Shaping a minibinder against ribosomal protein mL53

A phenylalanine in a loop marks one end of the binding site on the target, large ribosomal subunit protein mL53 from Schizosaccharomyces. A 77-residue minibinder gathers side chains from several helices around its ring. Every structure and binding outcome described here comes from computation, and none has been measured.

Target sequence: MIFGYINKLSILNVNPFSKASQSAKLLLAVASKETSNSLYGLNLITSLASKDTNSKPSVEVVYKDGKKLTVDPTKMNIGRLTELIDDYSKTLKFKEMMQK

Starting binder: EKKDDDDDDDYTERELKKLEKIADETDKPIEKAEKKWQKEEVSEETAIKILLIILEALVNNDPEAKKEFEKIIKKIL

Co-folded model of the target and the binder:
């Protein structure tokens, strides 16, 4: 998974007791290690699911160029979730390589 | 050792699969605790502690984090 082109990662309404939140929990785990070990300046935001609102988990990505992506983590495993997030990071990487 | 790709790819698909297997093992005892969470028998503070311990166990493969996770789950159940 590529974090170098992400400005802000929001992993919202995580239910620690739900299998449906597994990909969100995994994404949070890998992102939290990246923020402690990296100079990328990633802004990681997370929140706990509310018992009262039956709220759905959500993953929101803001890239370095300002593009926003919103993904439903309950409908995919961690492999697919990271692939969707990396798709745009790879286009930014390609643009960076082409600049002179 | 793919240096240029490794610098941009902080977690490979293979590494994510390993973490997914560890998460599957923690998810089994968590399902029983979910009912207590829904019945408001688990405090928000305890839920945050569980999330943080799961993250520590996943990221660092830390056996002490796994032991503390099991202690807290037993107290909930």
């Amino acid at each position: 998974m590529i974090f170098g082109y992400i400005n802000k990662l929001s992993i919202l309404n995580v239910n620690p007791f739900s299998k449906a939140s597994q990909s969100a929990k995994l994404l949070l785990a890998v992102a939290s290690k990246e923020t402690s070990n990296s100079l990328y300046g990633l802004n990681l935001i997370t929140s706990l699911a509310s018992k009262d609102t039956n709220s759905k988990p959500s993953v929101e990505v803001v890239y370095k160029d300002g593009k926003k992506l919103t993904v439903d983590p309950t409908k995919m495993n961690i492999g697919r979730l990271t692939e969707l997030i990396d798709d745009y990071s790879k286009t930014l990487k390609f643009k960076e390589m082409m600049q002179k | 050792e793919k240096k240029d790709d490794d610098d941009d790819d902080d977690y490979t698909e293979r590494e994510l699969k390993k973490l997914e297997k560890i998460a599957d093992e923690t998810d089994k005892p968590i399902e029983k605790a979910e009912k207590k969470w829904q019945k408001e028998e688990v405090s928000e503070e305890t839920a945050i502690k569980i999330l943080l311990i799961i993250l520590e166990a996943l990221v660092n493969n830390d056996p002490e984090a796994k032991k503390e996770f099991e202690k807290i789950i037993k107290k909930i159940l």

That phenylalanine, target F17, meets binder I30, A33, E34, W37, V42, A47 and I76. Nearby, the binder's first and third helices lie against a target helix bearing Q22, K25, L26 and A29, while its acidic N-terminal loop reaches target M1 and K93. Each candidate carries substitutions in the binder and is compared with the parent, the best design so far.

The first candidate changes E to Q at position 34 and L to F at position 58. Its engagement with the target is predicted to fade. In the parent, binder E34 lies against target F17 and S18, and binder L58 against target L26 and A29. A rigid ring may fit that helical surface less well than leucine, but the candidate has no reliable pose to show it. The parent stays.

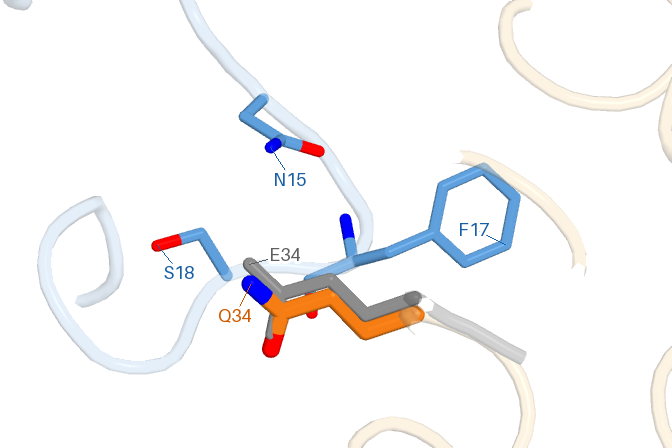
E to Q at binder position 34 beside target N15, F17 and S18, with the old side chain gray, the new one orange and the target's residues blue. Throughout, dashed lines are the polar contacts of just the one model drawn; a bond that most other predictions lack is treated as absent in the text.

With L to V at position 19, A to V at 23, E to W at 31 and A to F at 47, predicted affinity falls sharply. Binder L19 and E31 only graze the target, whereas A23 sits against target Q22 and L26, and binder A47 against target F17 and L48. Enlarging these alanines plausibly crowds the interface, although no dependable complex emerges. All four substitutions are dropped.

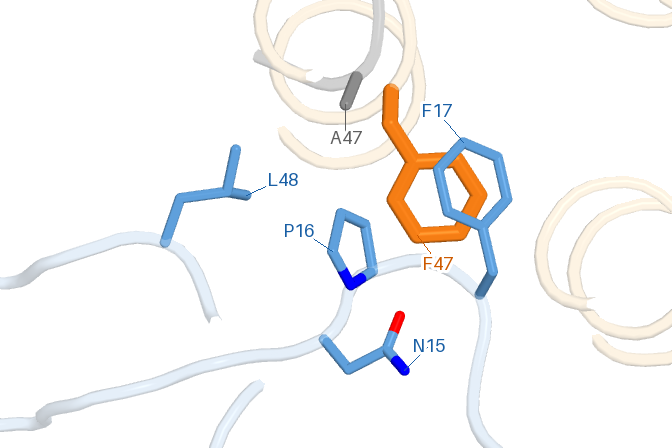
A to F at binder position 47, laid onto the parent's pose near target F17 and L48.

Within the binder, changing D to E at position 8, D to R at 27 and W to Y at 37 decreases predicted affinity. Binder D8 forms a salt bridge with target K93, binder D27 pairs with target K25 and Q22, and binder W37 covers target F17 and K51. Arginine could repel the lysine and tyrosine offers less surface, but the new arrangement is uncertain. The parent is retained.

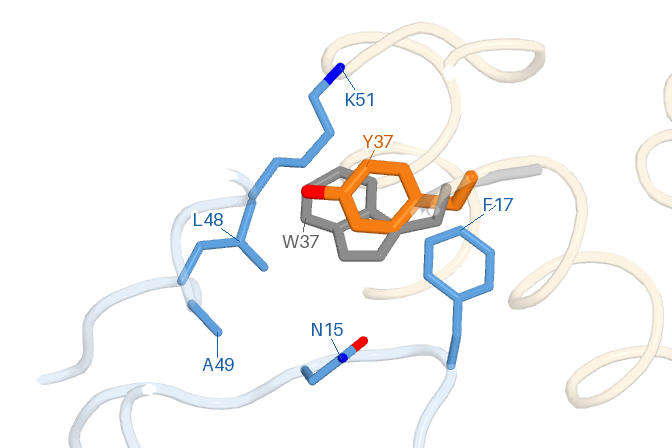
W to Y at binder position 37, with target N15, F17 and K51.

The next candidate combines L to S at position 19 with V to G at 42, and the computed verdict is destabilizing for binding. Binder V42, in a loop, touches target F17 and hydrogen bonds through its backbone to target K51. Glycine removes the side chain and may loosen the loop, while serine puts a polar group near target L26 and V30. The candidate cannot be placed reliably and is set aside.

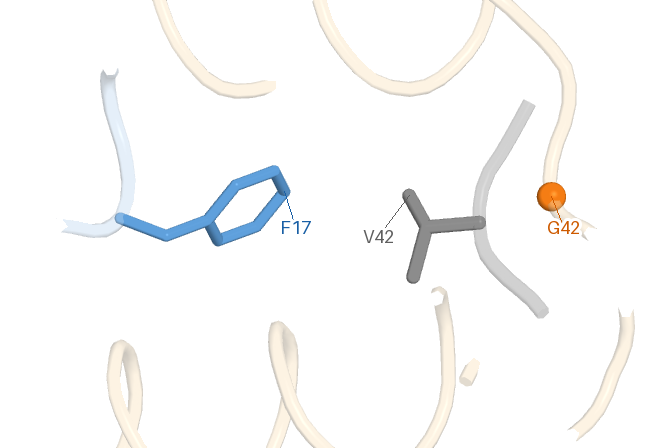
V to G at binder position 42, beside target F17.

With I to E at position 48 alone, engagement with the target is predicted to intensify. Both side chains, on the binder's third helix, only brush target L48, so the contacts do not explain the gain. Glutamate may simply suit a partly exposed edge better than isoleucine. This candidate becomes the parent.

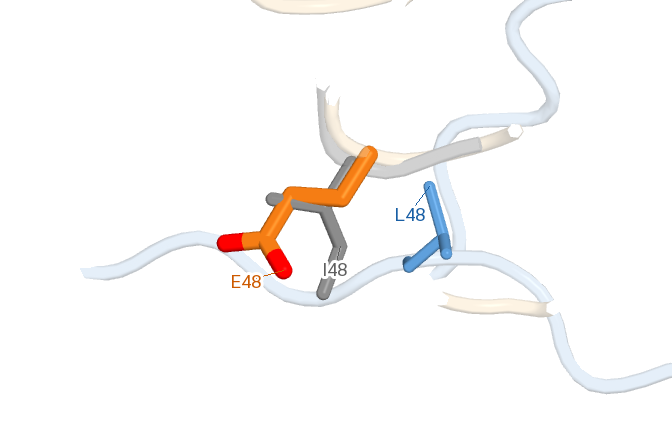
I to E at binder position 48, beside target L48.

When L to W at position 19, A to R at 33, E to D at 44 and L to A at 55 are introduced, modelled affinity falls steeply. Binder L19 and E44 are marginal contacts, but A33 adjoins target F17, and binder L55 rests on target L28 and A29. A long, charged arginine may be hard to fit beside the ring. Without a trustworthy pose the cause stays open, and the parent stands.

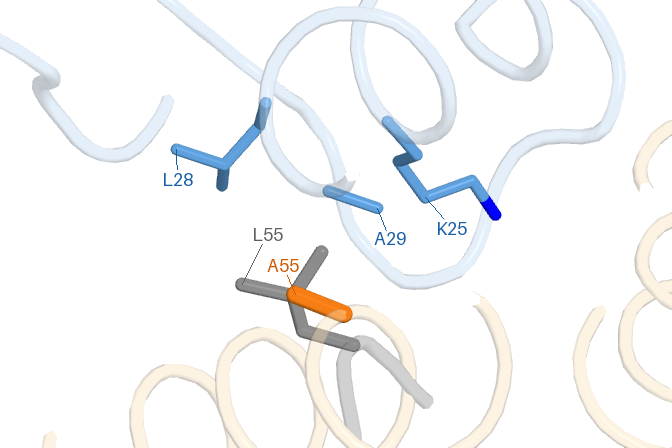
L to A at binder position 55, with target K25, L28 and A29.

Changing K to N at position 28, I to L at 30 and V to P at 42 greatly decreases the binder's predicted affinity. Binder K28 has no lasting contact, while I30 and V42 both touch target F17. Proline restricts the backbone and could reshape the loop beside the ring, though no convincing complex is available to check this. None of the three is adopted here.

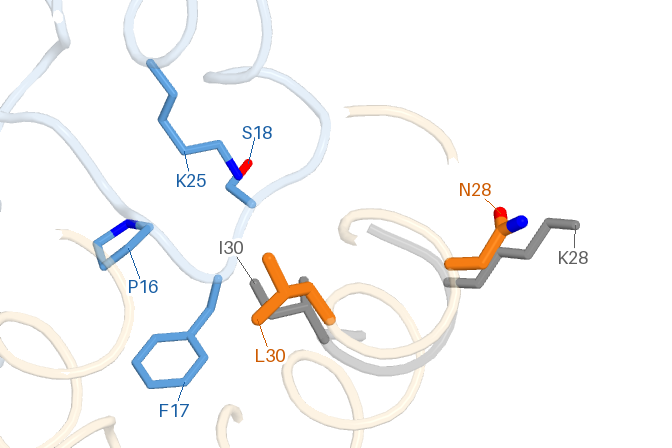
I to L at binder position 30 and K to N at 28, near target F17 and K25.

For I to L at position 30 with E to L at 34, the computed verdict is stabilizing. Both second-helix positions keep their contact with target F17, although position 34 leaves target S18 and binder D27 stops touching target K19. Replacing a carboxylate with hydrocarbon beside an aromatic ring is a plausible source of the gain, but neither substitution is tested alone. Both pass into the new parent.

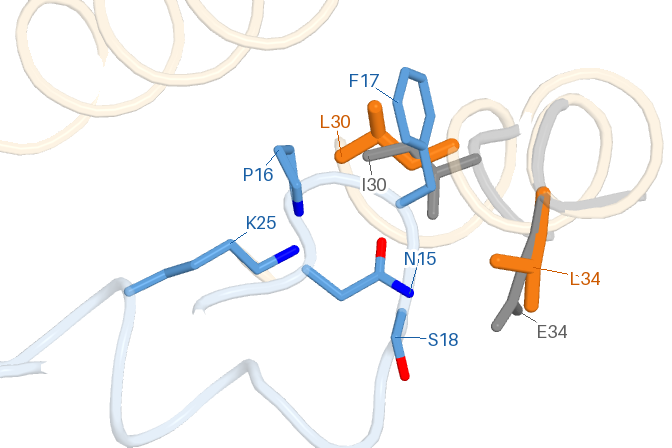
I to L at binder position 30 and E to L at 34, around target P16, F17 and S18.

A candidate with Y to F at position 11, A to P at 33 and I to V at 50 is expected to engage the target more strongly. In the parent, loop residue Y11 touches target V30; binder F11 also reaches target F3 and K33 and makes a backbone hydrogen bond with target M1. Binder P33 stays against target F17, and binder V50 now joins it. Binder D8 and D10 regain polar contacts, while binder L16 and E31 lose some packing. The benefit could arise at either end of the site, and all three substitutions are carried forward.

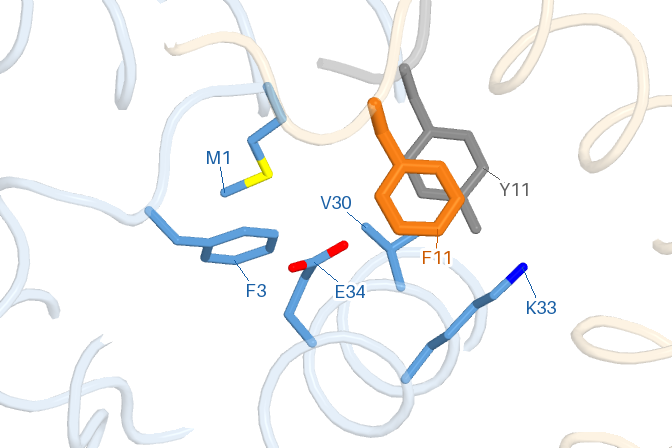
Y to F at binder position 11, among target M1, F3, V30 and K33.

With D to E at positions 8 and 9, E to P at 40 and V to I at 50, predicted affinity drops far below the parent's. Binder D8 pairs with target K93 and binder V50 touches target F17, while binder D9 and E40 make little contact. Longer side chains or a stiffened loop could disturb the fit, but the bound arrangement is unresolved. The parent is unchanged.

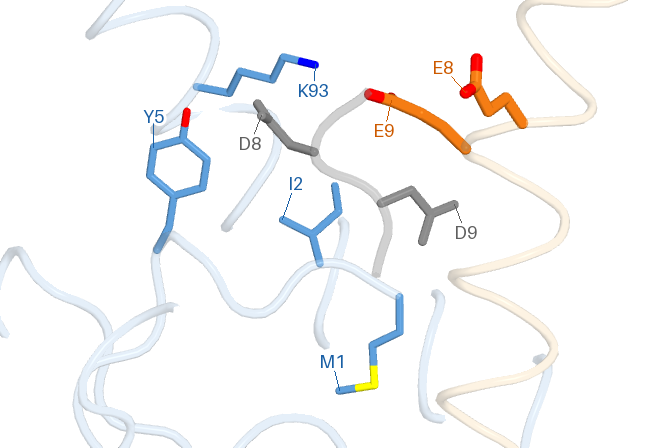
D to E at binder positions 8 and 9, laid onto the parent's pose near target M1, I2 and K93.

Together, L to F at position 19, D to S at 27, V to Q at 42 and L to D at 51 severely decrease modelled affinity. Binder L51 nestles among target P16, K25 and L48, where burying an aspartate would probably be costly. Serine cannot keep the salt bridge to target K25, and glutamine brings a polar group toward target F17. No credible pose distinguishes these explanations, and the candidate is discarded.

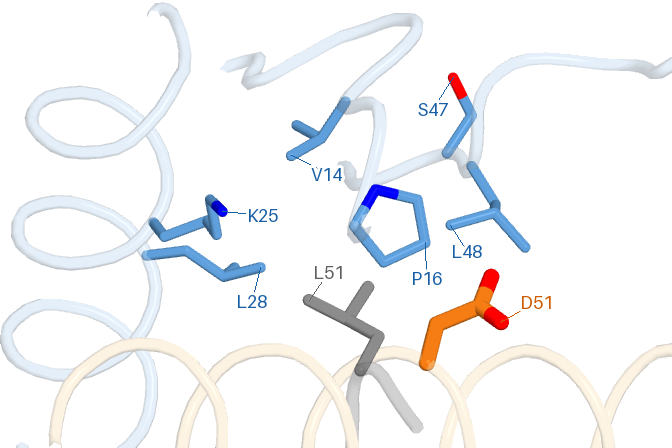
L to D at binder position 51, with target P16, K25, L28 and L48.

Another candidate carries D to E at position 10, L to M at 19, E to G at 40 and D to S at 62. The prediction is stabilizing for binding. Binder M19 settles onto target L26 and V30, which leucine hardly reached, suggesting that a flexible, unbranched chain fits here. Binder E10 gives up aspartate's hydrogen bonds to target M1, F3 and Y40 and remains near the like charge of target E34. Binder D8 loses its salt bridge, and positions 40 and 62 still make little or no contact. Despite the losses, the whole set enters the parent.

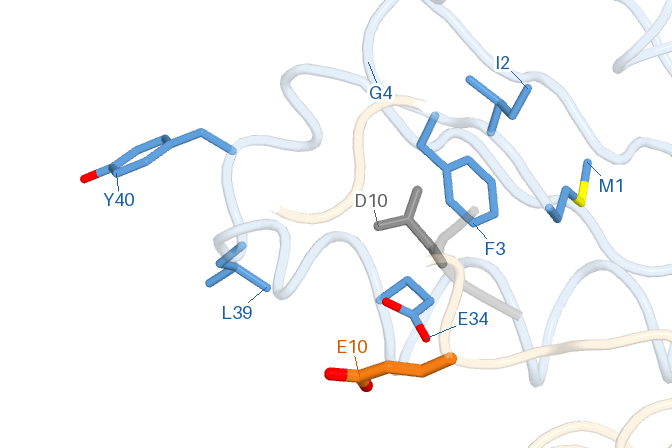
D to E at binder position 10, near target M1, F3, E34 and Y40.

With E to Q at position 20, engagement is predicted to remain about steady. Binder E20 lies on target L26 and I78, whereas glutamine hydrogen bonds to target Q22. Binder L16 and M19 also lose some packing, so the new bond may merely offset the losses. The parent keeps its glutamate.

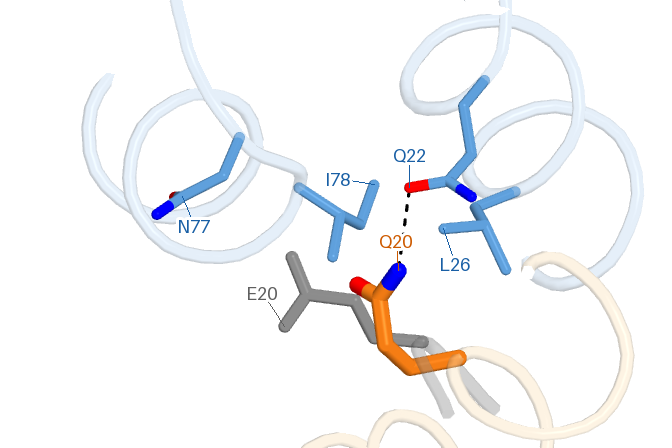
E to Q at binder position 20, with target Q22, L26 and I78.

Once A to S at position 23, D to K at 24 and V to I at 50 are introduced, computed affinity falls. Binder S23 gains a hydrogen bond to target Q22, but binder K24 loses the one aspartate made. Binder I50 touches target F17 without valine's contact with target P16. Packing by binder F11, L16 and M19 also thins, and a new salt bridge from binder E15 to target K33 apparently does not compensate. The parent stays.

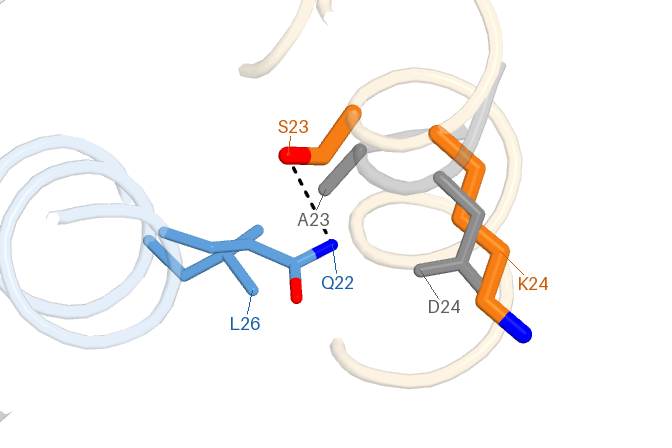
A to S at binder position 23 and D to K at 24, beside target Q22 and L26.

Within the binder, E to N at position 1, K to D at 3 and E to Q at 20 leave predicted affinity essentially unaltered. The first two positions have no stable target contact before or after. Binder Q20 again trades packing for a hydrogen bond to target Q22, amid mixed gains and losses elsewhere. The result matches that of the single substitution, and nothing is carried forward.

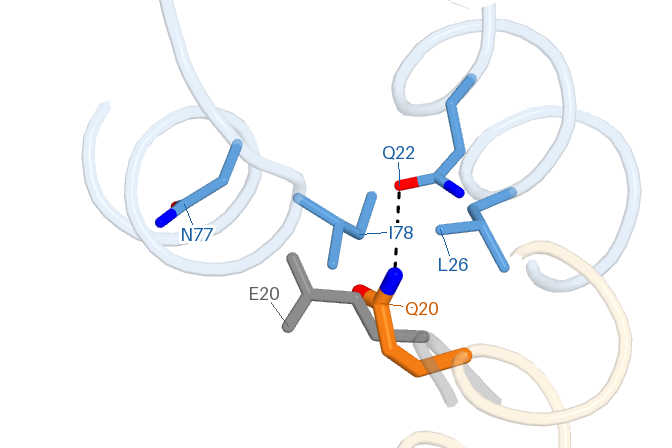
E to Q at binder position 20, near target Q22, L26, N77 and I78.

For L to A at position 55 alone, the computed verdict is neutral. Alanine keeps the contact with target A29 but gives up target K25 and L28. Binder L51 picks up target V14 and L28, perhaps making good the loss. This suggests that the earlier steep fall involving this alanine owed more to its companions, although that parent was different. Leucine is retained.

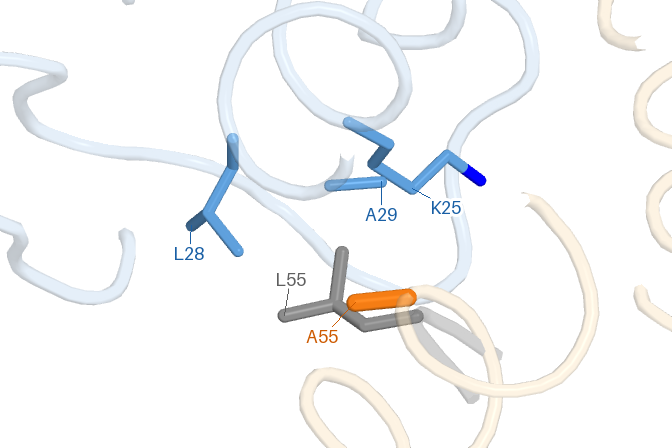
L to A at binder position 55, facing target K25, L28 and A29.

A candidate with F to Y at position 11, L to D at 34 and I to E at 72 is expected to engage the target more weakly. Binder Y11 loses phenylalanine's hold on target M1, V30 and K33. Binder D34 hydrogen bonds to target N15 but puts a charge beside target F17. Position 72 makes no steady target contact, though glutamate could affect the binder's own fold. Any of these may contribute, and none is kept.

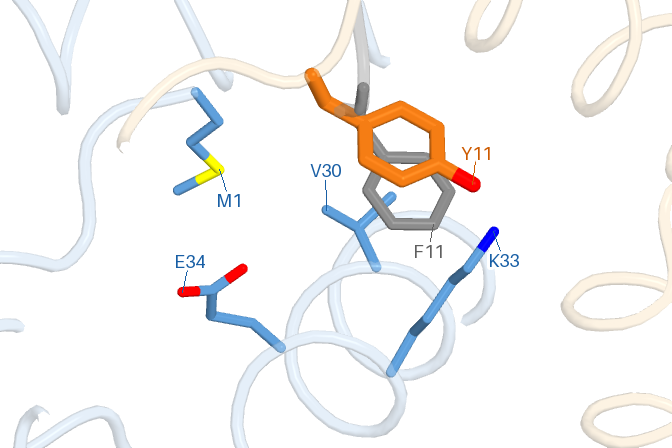
F to Y at binder position 11, with target M1, V30 and K33.

With V to A at position 42 and I to R at 54, predicted affinity falls sharply. Binder A42 makes a backbone hydrogen bond to target K51 but no longer touches target F17. Where isoleucine made only glancing contact, binder R54 hydrogen bonds to the backbone of target P16 and presses against target K25, bringing two positive charges together. Repulsion and lost packing plausibly outweigh the new bonds, and the parent stands.

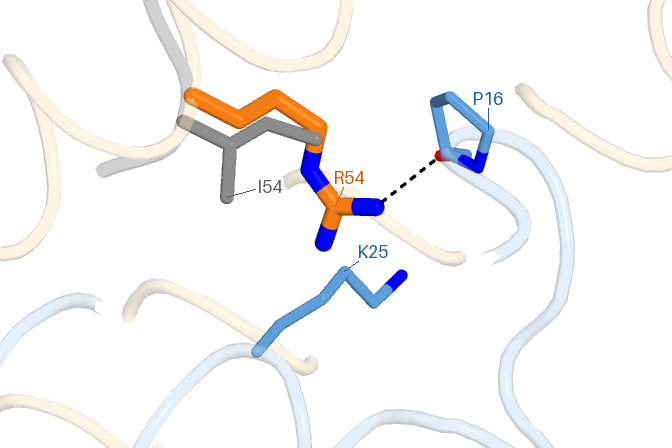
I to R at binder position 54, beside target P16 and K25.

The best design overall is therefore the candidate that introduced M19. It carries E10, F11, M19, L30, P33, L34, G40, E48, V50 and S62, has a confidently modelled interface, and is predicted to bind far better than the start.

Final binder: EKKDDDDDDEFTERELKKMEKIADETDKPLEKPLKKWQKGEVSEETAEKVLLIILEALVNNSPEAKKEFEKIIKKIL

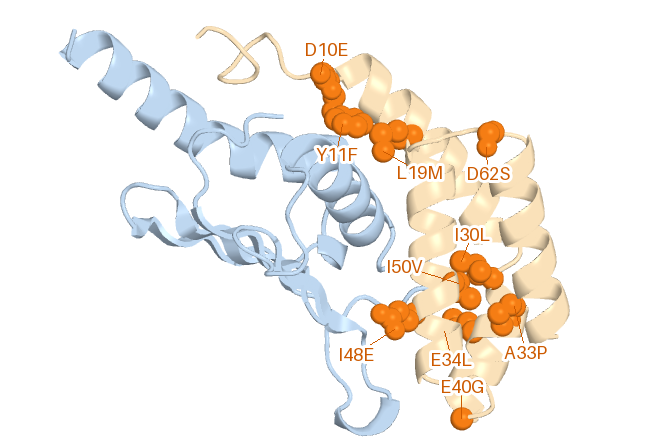
The whole final complex, with the target pale blue, the binder pale orange and the side chains that differ from the start as orange spheres.

The predictions favor a close, nonpolar enclosure for target F17, supplied by binder L30, P33, L34, W37, V42, A47, V50 and I76. Along the target helix they favor hydrophobic side chains at binder positions 51, 58 and 59, methionine at 19 and phenylalanine at 11, with binder D24 and D27 bonding to target Q22 and the latter also to target K25. Glutamate at binder position 48 is the only gain isolated by a single substitution. Alanine at 55 and glutamine at 20 are tolerated without benefit.

The predictions disfavor candidates that replace binder V42, enlarge A23 or A47, put charge at positions 33, 34 or 51, or set arginine beside target K25. These warnings come from grouped substitutions and remain inferences. Taken together, they suggest that an added hydrogen bond seldom pays on this target when it comes at the expense of nonpolar packing.